# Designing a minibinder for the ferric uptake regulation protein

The binder covers a patch of helices, loops and a little strand on the ferric uptake regulation protein from Actinomycetes. This surface mixes charged and polar side chains with tyrosine and proline. All structures and binding effects described here are computed, not measured.

Target sequence: MDEAAELLKARGLRNTTQRRAVLSALRGHAHSTAAELERRLEAAQPPAGLSRQGLYNVLEDLSRAELIRCIEPAGSPARYELRVGDNHHHLVCRKCGRIEDVDCTVGRAPCLDPSDSKGFTIDEAEITWWGLCDRCRS

Starting binder, 84 residues: GPPPLRLREAVRVLREALREVERRAREGEGGRVDVVLDVEVPAEEFSEALVDALYRLFYRIRRVIEEAPPGEFEYDLELRVRYN

Folding the sequences together gives this model.
Amino acid sequence: MDEAAELLKARGLRNTTQRRAVLSALRGHAHSTAAELERRLEAAQPPAGLSRQGLYNVLEDLSRAELIRCIEPAGSPARYELRVGDNHHHLVCRKCGRIEDVDCTVGRAPCLDPSDSKGFTIDEAEITWWGLCDRCRS
Amino acid sequence: GPPPLRLREAVRVLREALREVERRAREGEGGRVDVVLDVEVPAEEFSEALVDALYRLFYRIRRVIEEAPPGEFEYDLELRVRYN
């Protein structure tokens, strides 16, 4: 509860009950779909009272503020997770949508430099590998 | 009148609409945008992925329009989803 409010303040977002509820629903639950979040929000005490439209609006706000990540596998619902600064990346199966977390090989951010930084100061490399999982690669 | 859109068709319509709205916003072109959809989802055609995409695309279109300078877009946006 208090942690969610501090995250929102750090990103300059108004500290609304709905935004806090969504962040709390994501805590401890990697790769949550909107449907899974909706169920958790309905089960909350007290219930968050968030319509589906409201949920998607909050997810958009949090994603644009870089508090959460959104992974959109082809043929599967989008999945969301908190940005916790643990420097991990994702493997995504193009066929079935299976997502696996992988630790960064380098162990620090940025783990990979672009061939040309174009004058940017680079603080993060976020990597998603797309391919076929062991069940789909036959 | 004509029947409601099927889920897969509605997603295609929204993808195309989003691409066009994003292009016009990027170029400062604006204009009229009407996205008024009535979507029917029979149980045998249900796909959580497609329903998720439907909502994400629709609300993304709304966000792009709302973030444009006031008056740049004239618009009517409505999404109704019916499950059978």

Each candidate is compared with the parent sequence, the best design up to that point. Target residues are labelled as such. All others are the binder's and, unless noted, lie in its second helix, which runs across the patch.

## Asp52 to Met, Glu67 to Tyr

Q: What happens when Asp52 becomes Met and Glu67 becomes Tyr?

A: Predicted binding is much weaker, with no reliable placement on the target. In the parent, Asp52 hydrogen-bonds to target Tyr56 and the backbone of target Ala78, while Glu67 forms a salt bridge with target Arg64. Methionine is poorly suited to such hydrogen bonds and tyrosine lacks the charge, so either may be responsible.

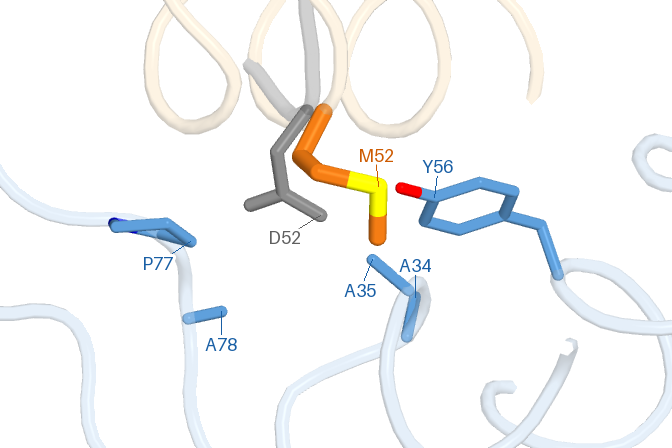
Asp52 to Met, overlaid on the parent's pose near target Tyr56, Pro77 and Ala78, with the old side chain gray, the new one orange and target residues blue. These views use one predicted model apiece and draw its polar contacts as dashes; the text counts only contacts that most of the models share.

## Arg60 to Leu, Arg63 to Lys

Q: How does the binder fare with Arg60 to Leu and Arg63 to Lys?

A: Predicted binding is essentially unchanged, and the parent stays. Leu60 gives up the salt bridge to target Glu60, but Arg56 picks one up, perhaps compensating. Lys63 keeps the positive charge and the bridge to target Asp61.

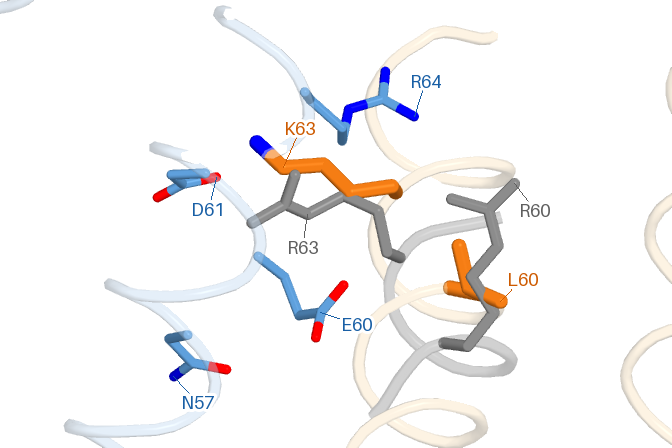
Arg60 to Leu and Arg63 to Lys, with target Glu60, Asp61 and Arg64.

## Glu48 to Ala, Arg62 to Met

Q: What follows from Glu48 to Ala with Arg62 to Met?

A: The pair is predicted to diminish binding sharply, leaving the pose uncertain. Glu48 rests against target Pro77 in the parent, and Arg62 only grazes target Gln53 and Asn57. Such light contacts do not explain so large a loss.

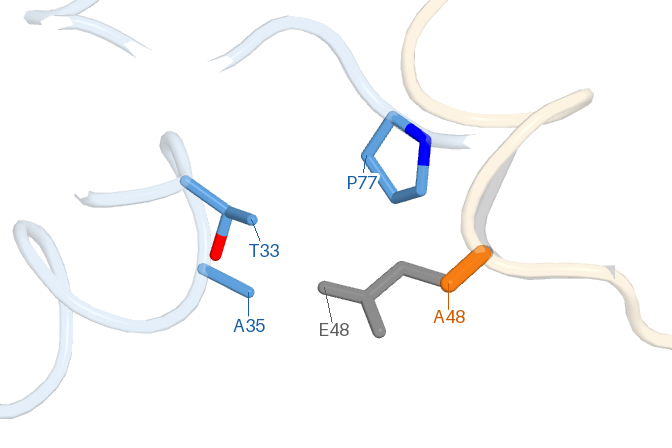
Glu48 to Ala, overlaid on the parent's pose near target Thr33, Ala35 and Pro77.

## Glu48 to Gln, Glu67 to Ser

Q: What is the effect of Glu48 to Gln and Glu67 to Ser?

A: Predicted binding is far weaker, and no dependable complex emerges. Glutamine preserves the shape of Glu48 but not its charge, and serine cannot form the salt bridge with target Arg64. Losing negative charge at either site may be the cause.

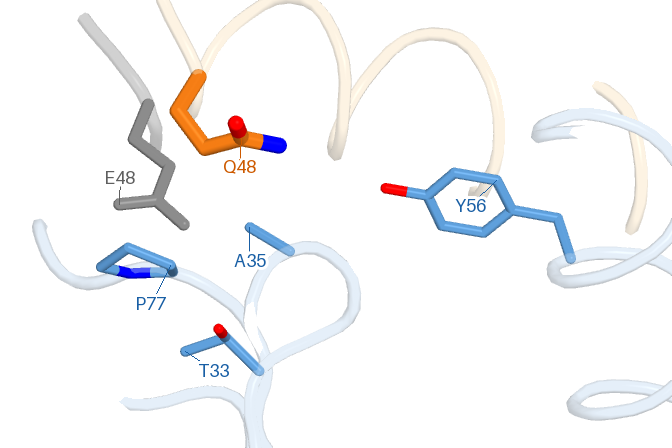
Glu48 to Gln, with target Thr33, Ala35 and Pro77.

## Ala49 to Thr, Glu67 to Asp

Q: How do Ala49 to Thr and Glu67 to Asp affect the design?

A: They are predicted to boost binding, and this candidate becomes the parent. Ala49 lies against target Ser76 and Pro77, whereas Thr49 meets target Gly75 and Ser76 and hydrogen-bonds to the glycine's backbone. Asp67, though shorter, retains the bridge to target Arg64. A closer loop fit may help, but neither mutation is tested alone.

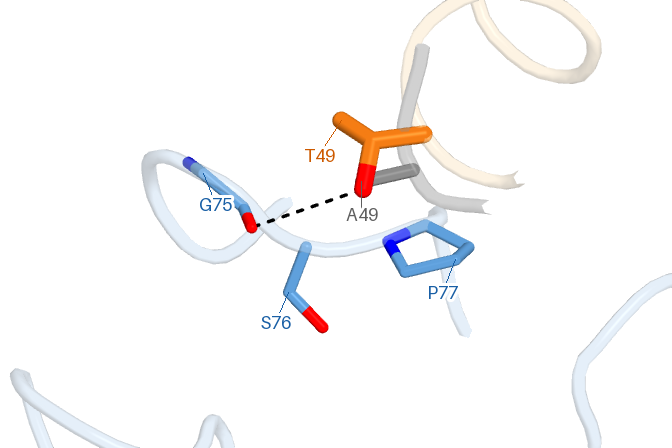
Ala49 to Thr, with target Gly75, Ser76 and Pro77.

## Thr49 to Val, Leu57 to Tyr

Q: What comes of changing Thr49 to Val and Leu57 to Tyr?

A: Predicted binding is stronger, and both mutations enter the parent. Valine trades threonine's hydrogen bond for contact spanning target Gly75, Ser76 and Pro77, suggesting that shape matters more than polarity here. Position 57 makes no lasting target contact with either residue, but could act indirectly. Arg60 also gains a salt bridge to target Glu60.

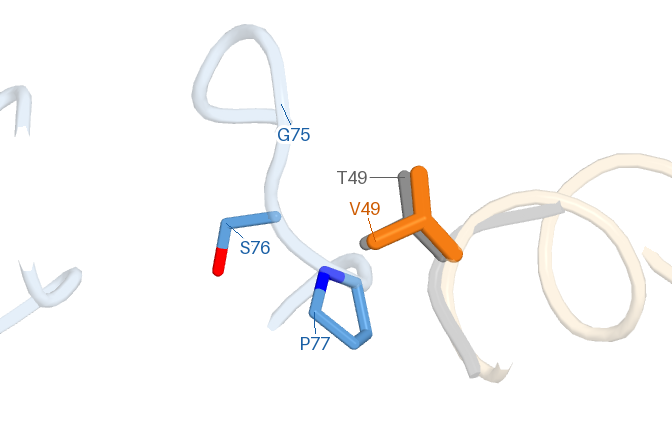
Thr49 to Val, with target Gly75, Ser76 and Pro77.

## Asp52 to Thr, Arg60 to Lys

Q: Where do Asp52 to Thr and Arg60 to Lys lead?

A: Predicted binding is much weaker, so the parent stands. Thr52 still hydrogen-bonds to target Tyr56 but loses target Pro77 and the backbone of target Ala78. Lys60 merely brushes target Glu60, where arginine bridges both that residue and target Glu72. Since an earlier candidate tolerates Leu60, position 52 is the likelier cause.

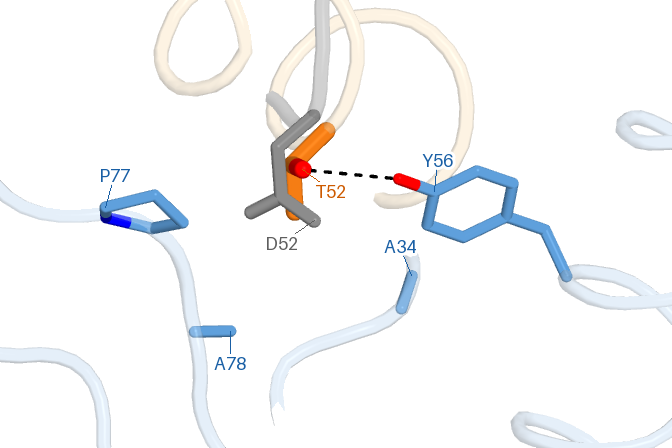
Asp52 to Thr, with target Tyr56, Pro77 and Ala78.

## Asp52 to Met, Arg62 to Asn

Q: What results when Asp52 to Met accompanies Arg62 to Asn?

A: This combination is predicted to diminish binding greatly, and its position on the target is unresolved. Arg62 only skims target Asn57 in the parent, so losing the hydrogen bonds of Asp52 is the more obvious explanation, though Asn62 may contribute.

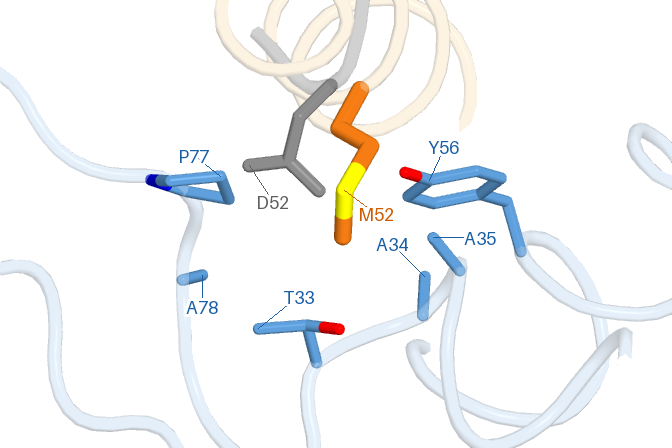
Asp52 to Met, overlaid on the parent's pose near target Tyr56, Pro77 and Ala78.

## Glu48 to His, Asp52 to Phe

Q: How does the design respond to Glu48 to His and Asp52 to Phe?

A: Predicted binding is far weaker, without a trustworthy pose. Both original acids lie against target Pro77. Rings may crowd that spot, and phenylalanine cannot hydrogen-bond to target Tyr56 or Ala78 as aspartate does.

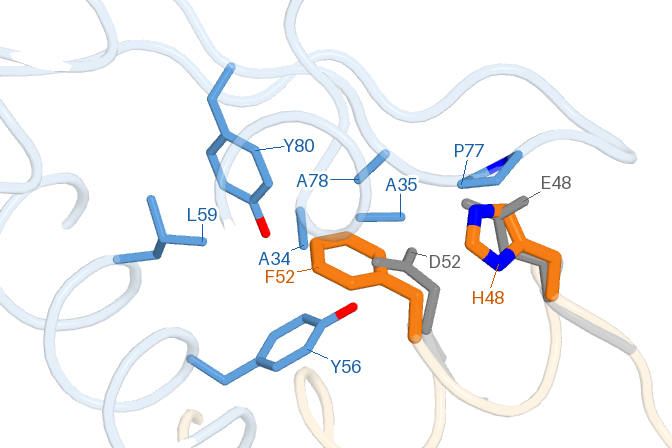
Glu48 to His and Asp52 to Phe, overlaid on the parent's pose near target Tyr56, Pro77 and Ala78.

## Tyr59 to Glu, Arg82 to Val

Q: What do Tyr59 to Glu and Arg82 to Val do?

A: Stronger binding is predicted, making this the new parent. Tyr59 hydrogen-bonds to target Gln53. Glu59 bonds to both target Gln53 and Asn57, whose amides suit a carboxylate, and stays against target Tyr56. This may outweigh the loss of Arg60's bridge to target Glu72. Position 82, in the second strand, holds no consistent target contact before or after, and its share is unknown.

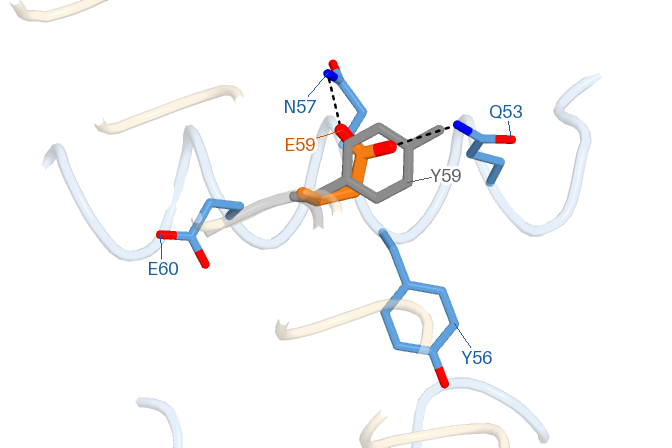
Tyr59 to Glu, with target Gln53, Tyr56 and Asn57.

## Glu59 to Asp, Arg60 to Tyr

Q: What happens with Glu59 to Asp and Arg60 to Tyr?

A: Predicted binding becomes much weaker, and the parent is kept. The shorter Asp59 loses target Gln53 and hydrogen-bonds to the backbone of target Asn57. Tyr60 exchanges the salt bridge with target Glu60 for a hydrogen bond to target Glu72, while Arg63 switches from target Asp61 to target Glu60. The rearranged charge pairs may fit less well.

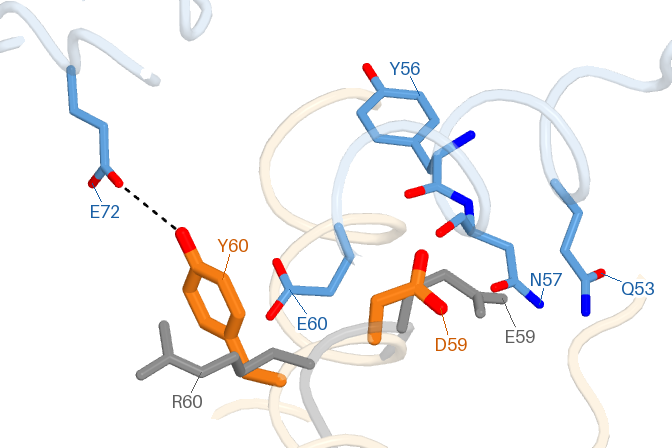
Glu59 to Asp and Arg60 to Tyr, with target Gln53, Asn57, Glu60 and Glu72.

## Val51 to Phe, Arg62 to Met

Q: How does Val51 to Phe play out alongside Arg62 to Met?

A: The two are predicted to diminish binding severely, with no settled placement. In this parent Arg62 forms a salt bridge with target Asp61, which methionine cannot do. Val51 just reaches target Arg52, and a bulky ring there might disturb the fit.

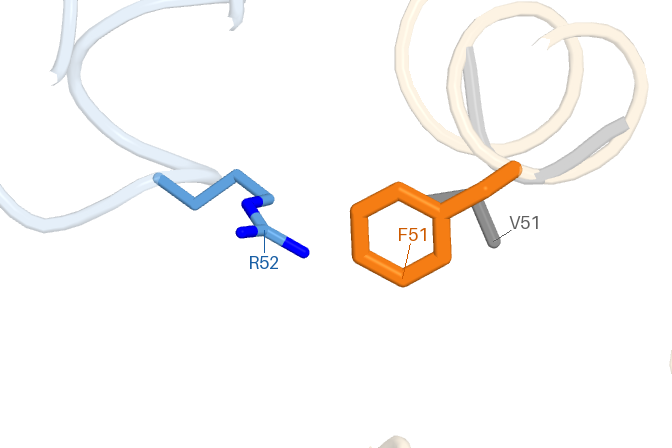
Val51 to Phe, overlaid on the parent's pose near target Arg52.

## Val49 to Ser, Arg63 to Ile

Q: What is the outcome of Val49 to Ser with Arg63 to Ile?

A: Predicted binding is far weaker, and the pose is unreliable. Serine offers less surface to the target's Gly75 to Pro77 loop, and isoleucine cannot pair with target Asp61. The starting design manages with a small Ala49, so the lost charge seems the stronger suspect.

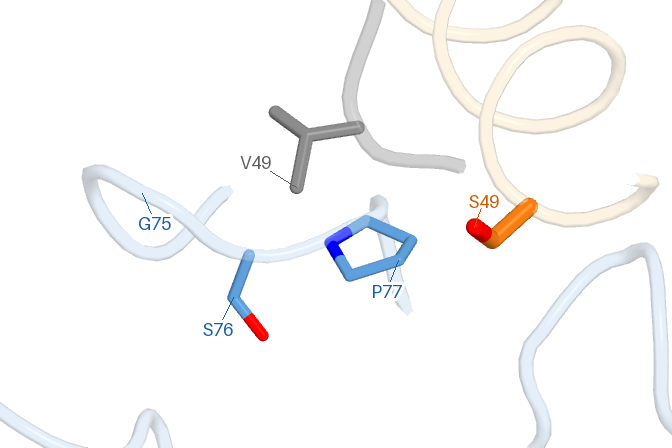
Val49 to Ser, overlaid on the parent's pose near target Gly75, Ser76 and Pro77.

## Phe58 to Leu, Arg60 to Glu

Q: What do Phe58 to Leu and Arg60 to Glu bring?

A: Much weaker binding is predicted, with no credible docking. Phe58 leans on target Gln53, which the smaller leucine may not reach. At binder position 60, an acid replaces the partner of target Glu60, plausibly turning attraction into repulsion.

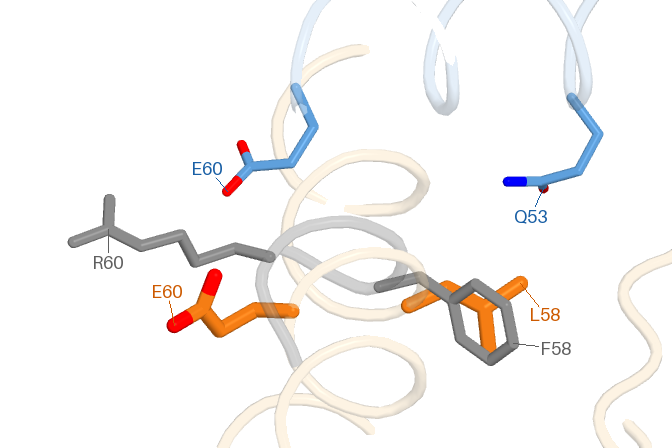
Phe58 to Leu and Arg60 to Glu, with target Gln53 and Glu60.

## Glu59 to Tyr, Asp67 to Arg

Q: How does the binder fare with Glu59 to Tyr and Asp67 to Arg?

A: Predicted binding is weaker, so neither mutation is retained. Tyr59 touches more of the target helix but loses the hydrogen bond to target Asn57. Arg67 lies against target Arg64, putting like charges in place of a salt bridge. A new bridge from Arg60 to target Glu72 apparently does not compensate.

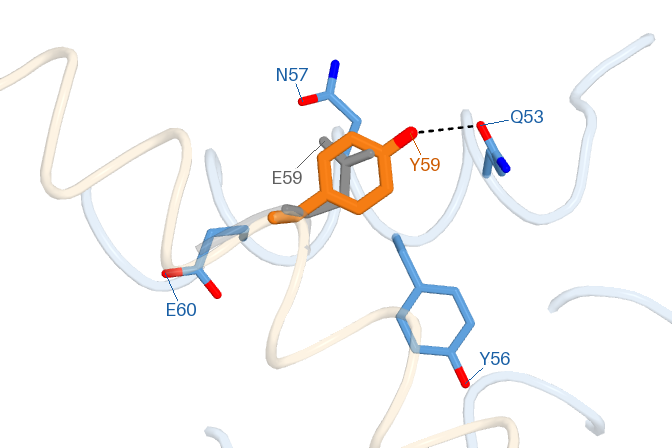
Glu59 to Tyr, with target Gln53, Tyr56, Asn57 and Glu60.

## Phe58 to Ile, Arg63 to Leu

Q: What follows from Phe58 to Ile and Arg63 to Leu?

A: Together they are predicted to diminish binding greatly, and the parent remains. Ile58 loses touch with target Gln53. Leu63 still rests against target Glu60 and Arg64 but cannot bridge to target Asp61. Alongside the Lys63 and Ile63 candidates, this suggests that the charge matters.

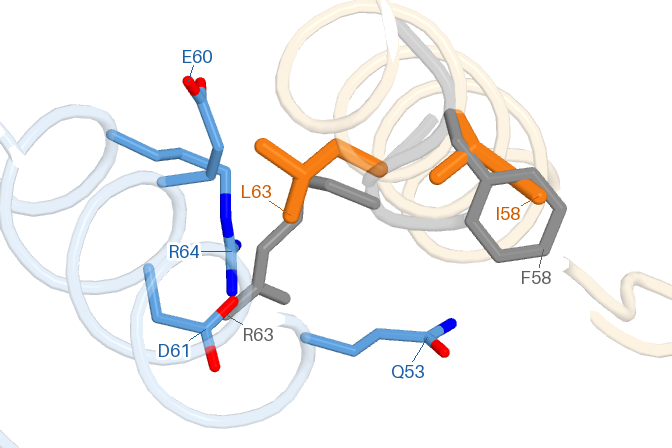
Phe58 to Ile and Arg63 to Leu, with target Gln53, Glu60, Asp61 and Arg64.

## Tyr55 to Asp, Arg56 to Gln

Q: What is the effect of Tyr55 to Asp and Arg56 to Gln?

A: Predicted binding is far weaker, and the complex is poorly defined. Tyr55 spreads over target Arg52, Gln53 and Tyr56. Arg56 lies along target Tyr56 and Ala78 and pairs with target Glu72. Removing both the ring and the charge probably undermines the middle of the interface.

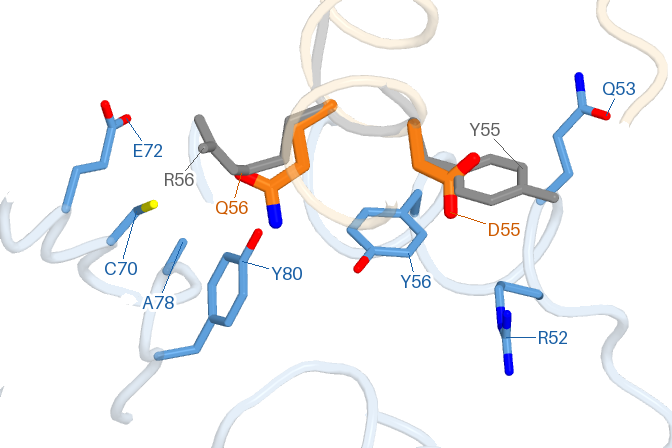
Tyr55 to Asp and Arg56 to Gln, overlaid on the parent's pose near target Arg52, Gln53, Tyr56 and Glu72.

## Glu48 to Asp, Glu59 to Asp

Q: What comes of Glu48 to Asp with Glu59 to Asp?

A: The pair is predicted to diminish binding, leaving the parent in place. Asp48 scarcely reaches target Pro77. Asp59 keeps a hydrogen bond to target Asn57, but loses target Gln53 and Tyr56 and sits near the like charge of target Glu60. With both charges preserved, length appears to matter.

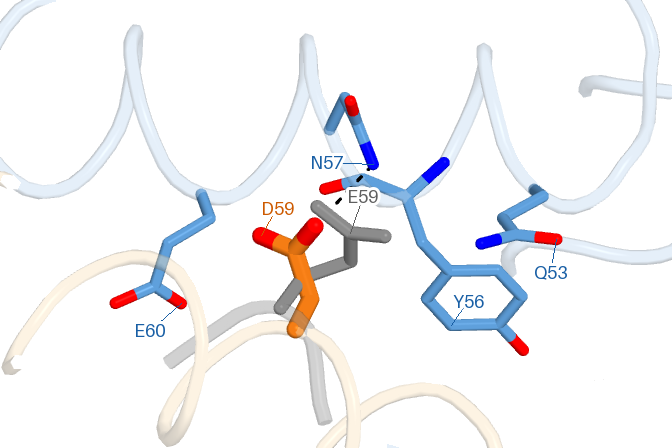
Glu59 to Asp, with target Gln53, Tyr56, Asn57 and Glu60.

## The final design

The best design overall is the candidate that introduces Glu59 and Val82, and it also carries Val49, Tyr57 and Asp67. Its predicted binding is much stronger than the starting binder's, and its interface is modelled with confidence.

Final sequence: GPPPLRLREAVRVLREALREVERRAREGEGGRVDVVLDVEVPAEEFSEVLVDALYRYFERIRRVIEDAPPGEFEYDLELRVVYN

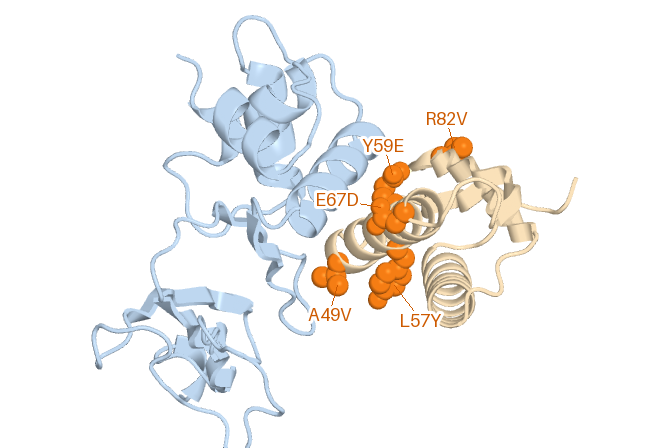
The whole final complex, with the target pale blue, the binder pale orange and side chains that differ from the start as orange spheres.

## What this target wants from a binder

Because mutations come in pairs, individual preferences are inferences. At the target's Gly75 to Ala78 loop, the predictions favor a long acid at binder position 48, a compact branched residue such as valine at 49, and Asp52 hydrogen-bonding to target Tyr56 and the backbone of target Ala78.

In the middle, they favor aromatic rings at 55 and 58 against target Gln53, Arg56 paired with target Glu72, and a glutamate at 59 long enough to reach both target Gln53 and Asn57. Tyr83, in the second strand, adds a hydrogen bond to target Arg52.

Farther along, they favor complementary charges: Arg62 and a basic residue at 63 for target Asp61, and an acid at 67 for target Arg64. Arg60 pairs with target Glu60, although leucine is tolerated there in one candidate.

The predictions argue against replacing Asp52, shortening Glu48 or Glu59, removing the rings at 55 and 58, neutralizing positions 48, 56, 62, 63 or 67, and reversing the charge at 60 or 67.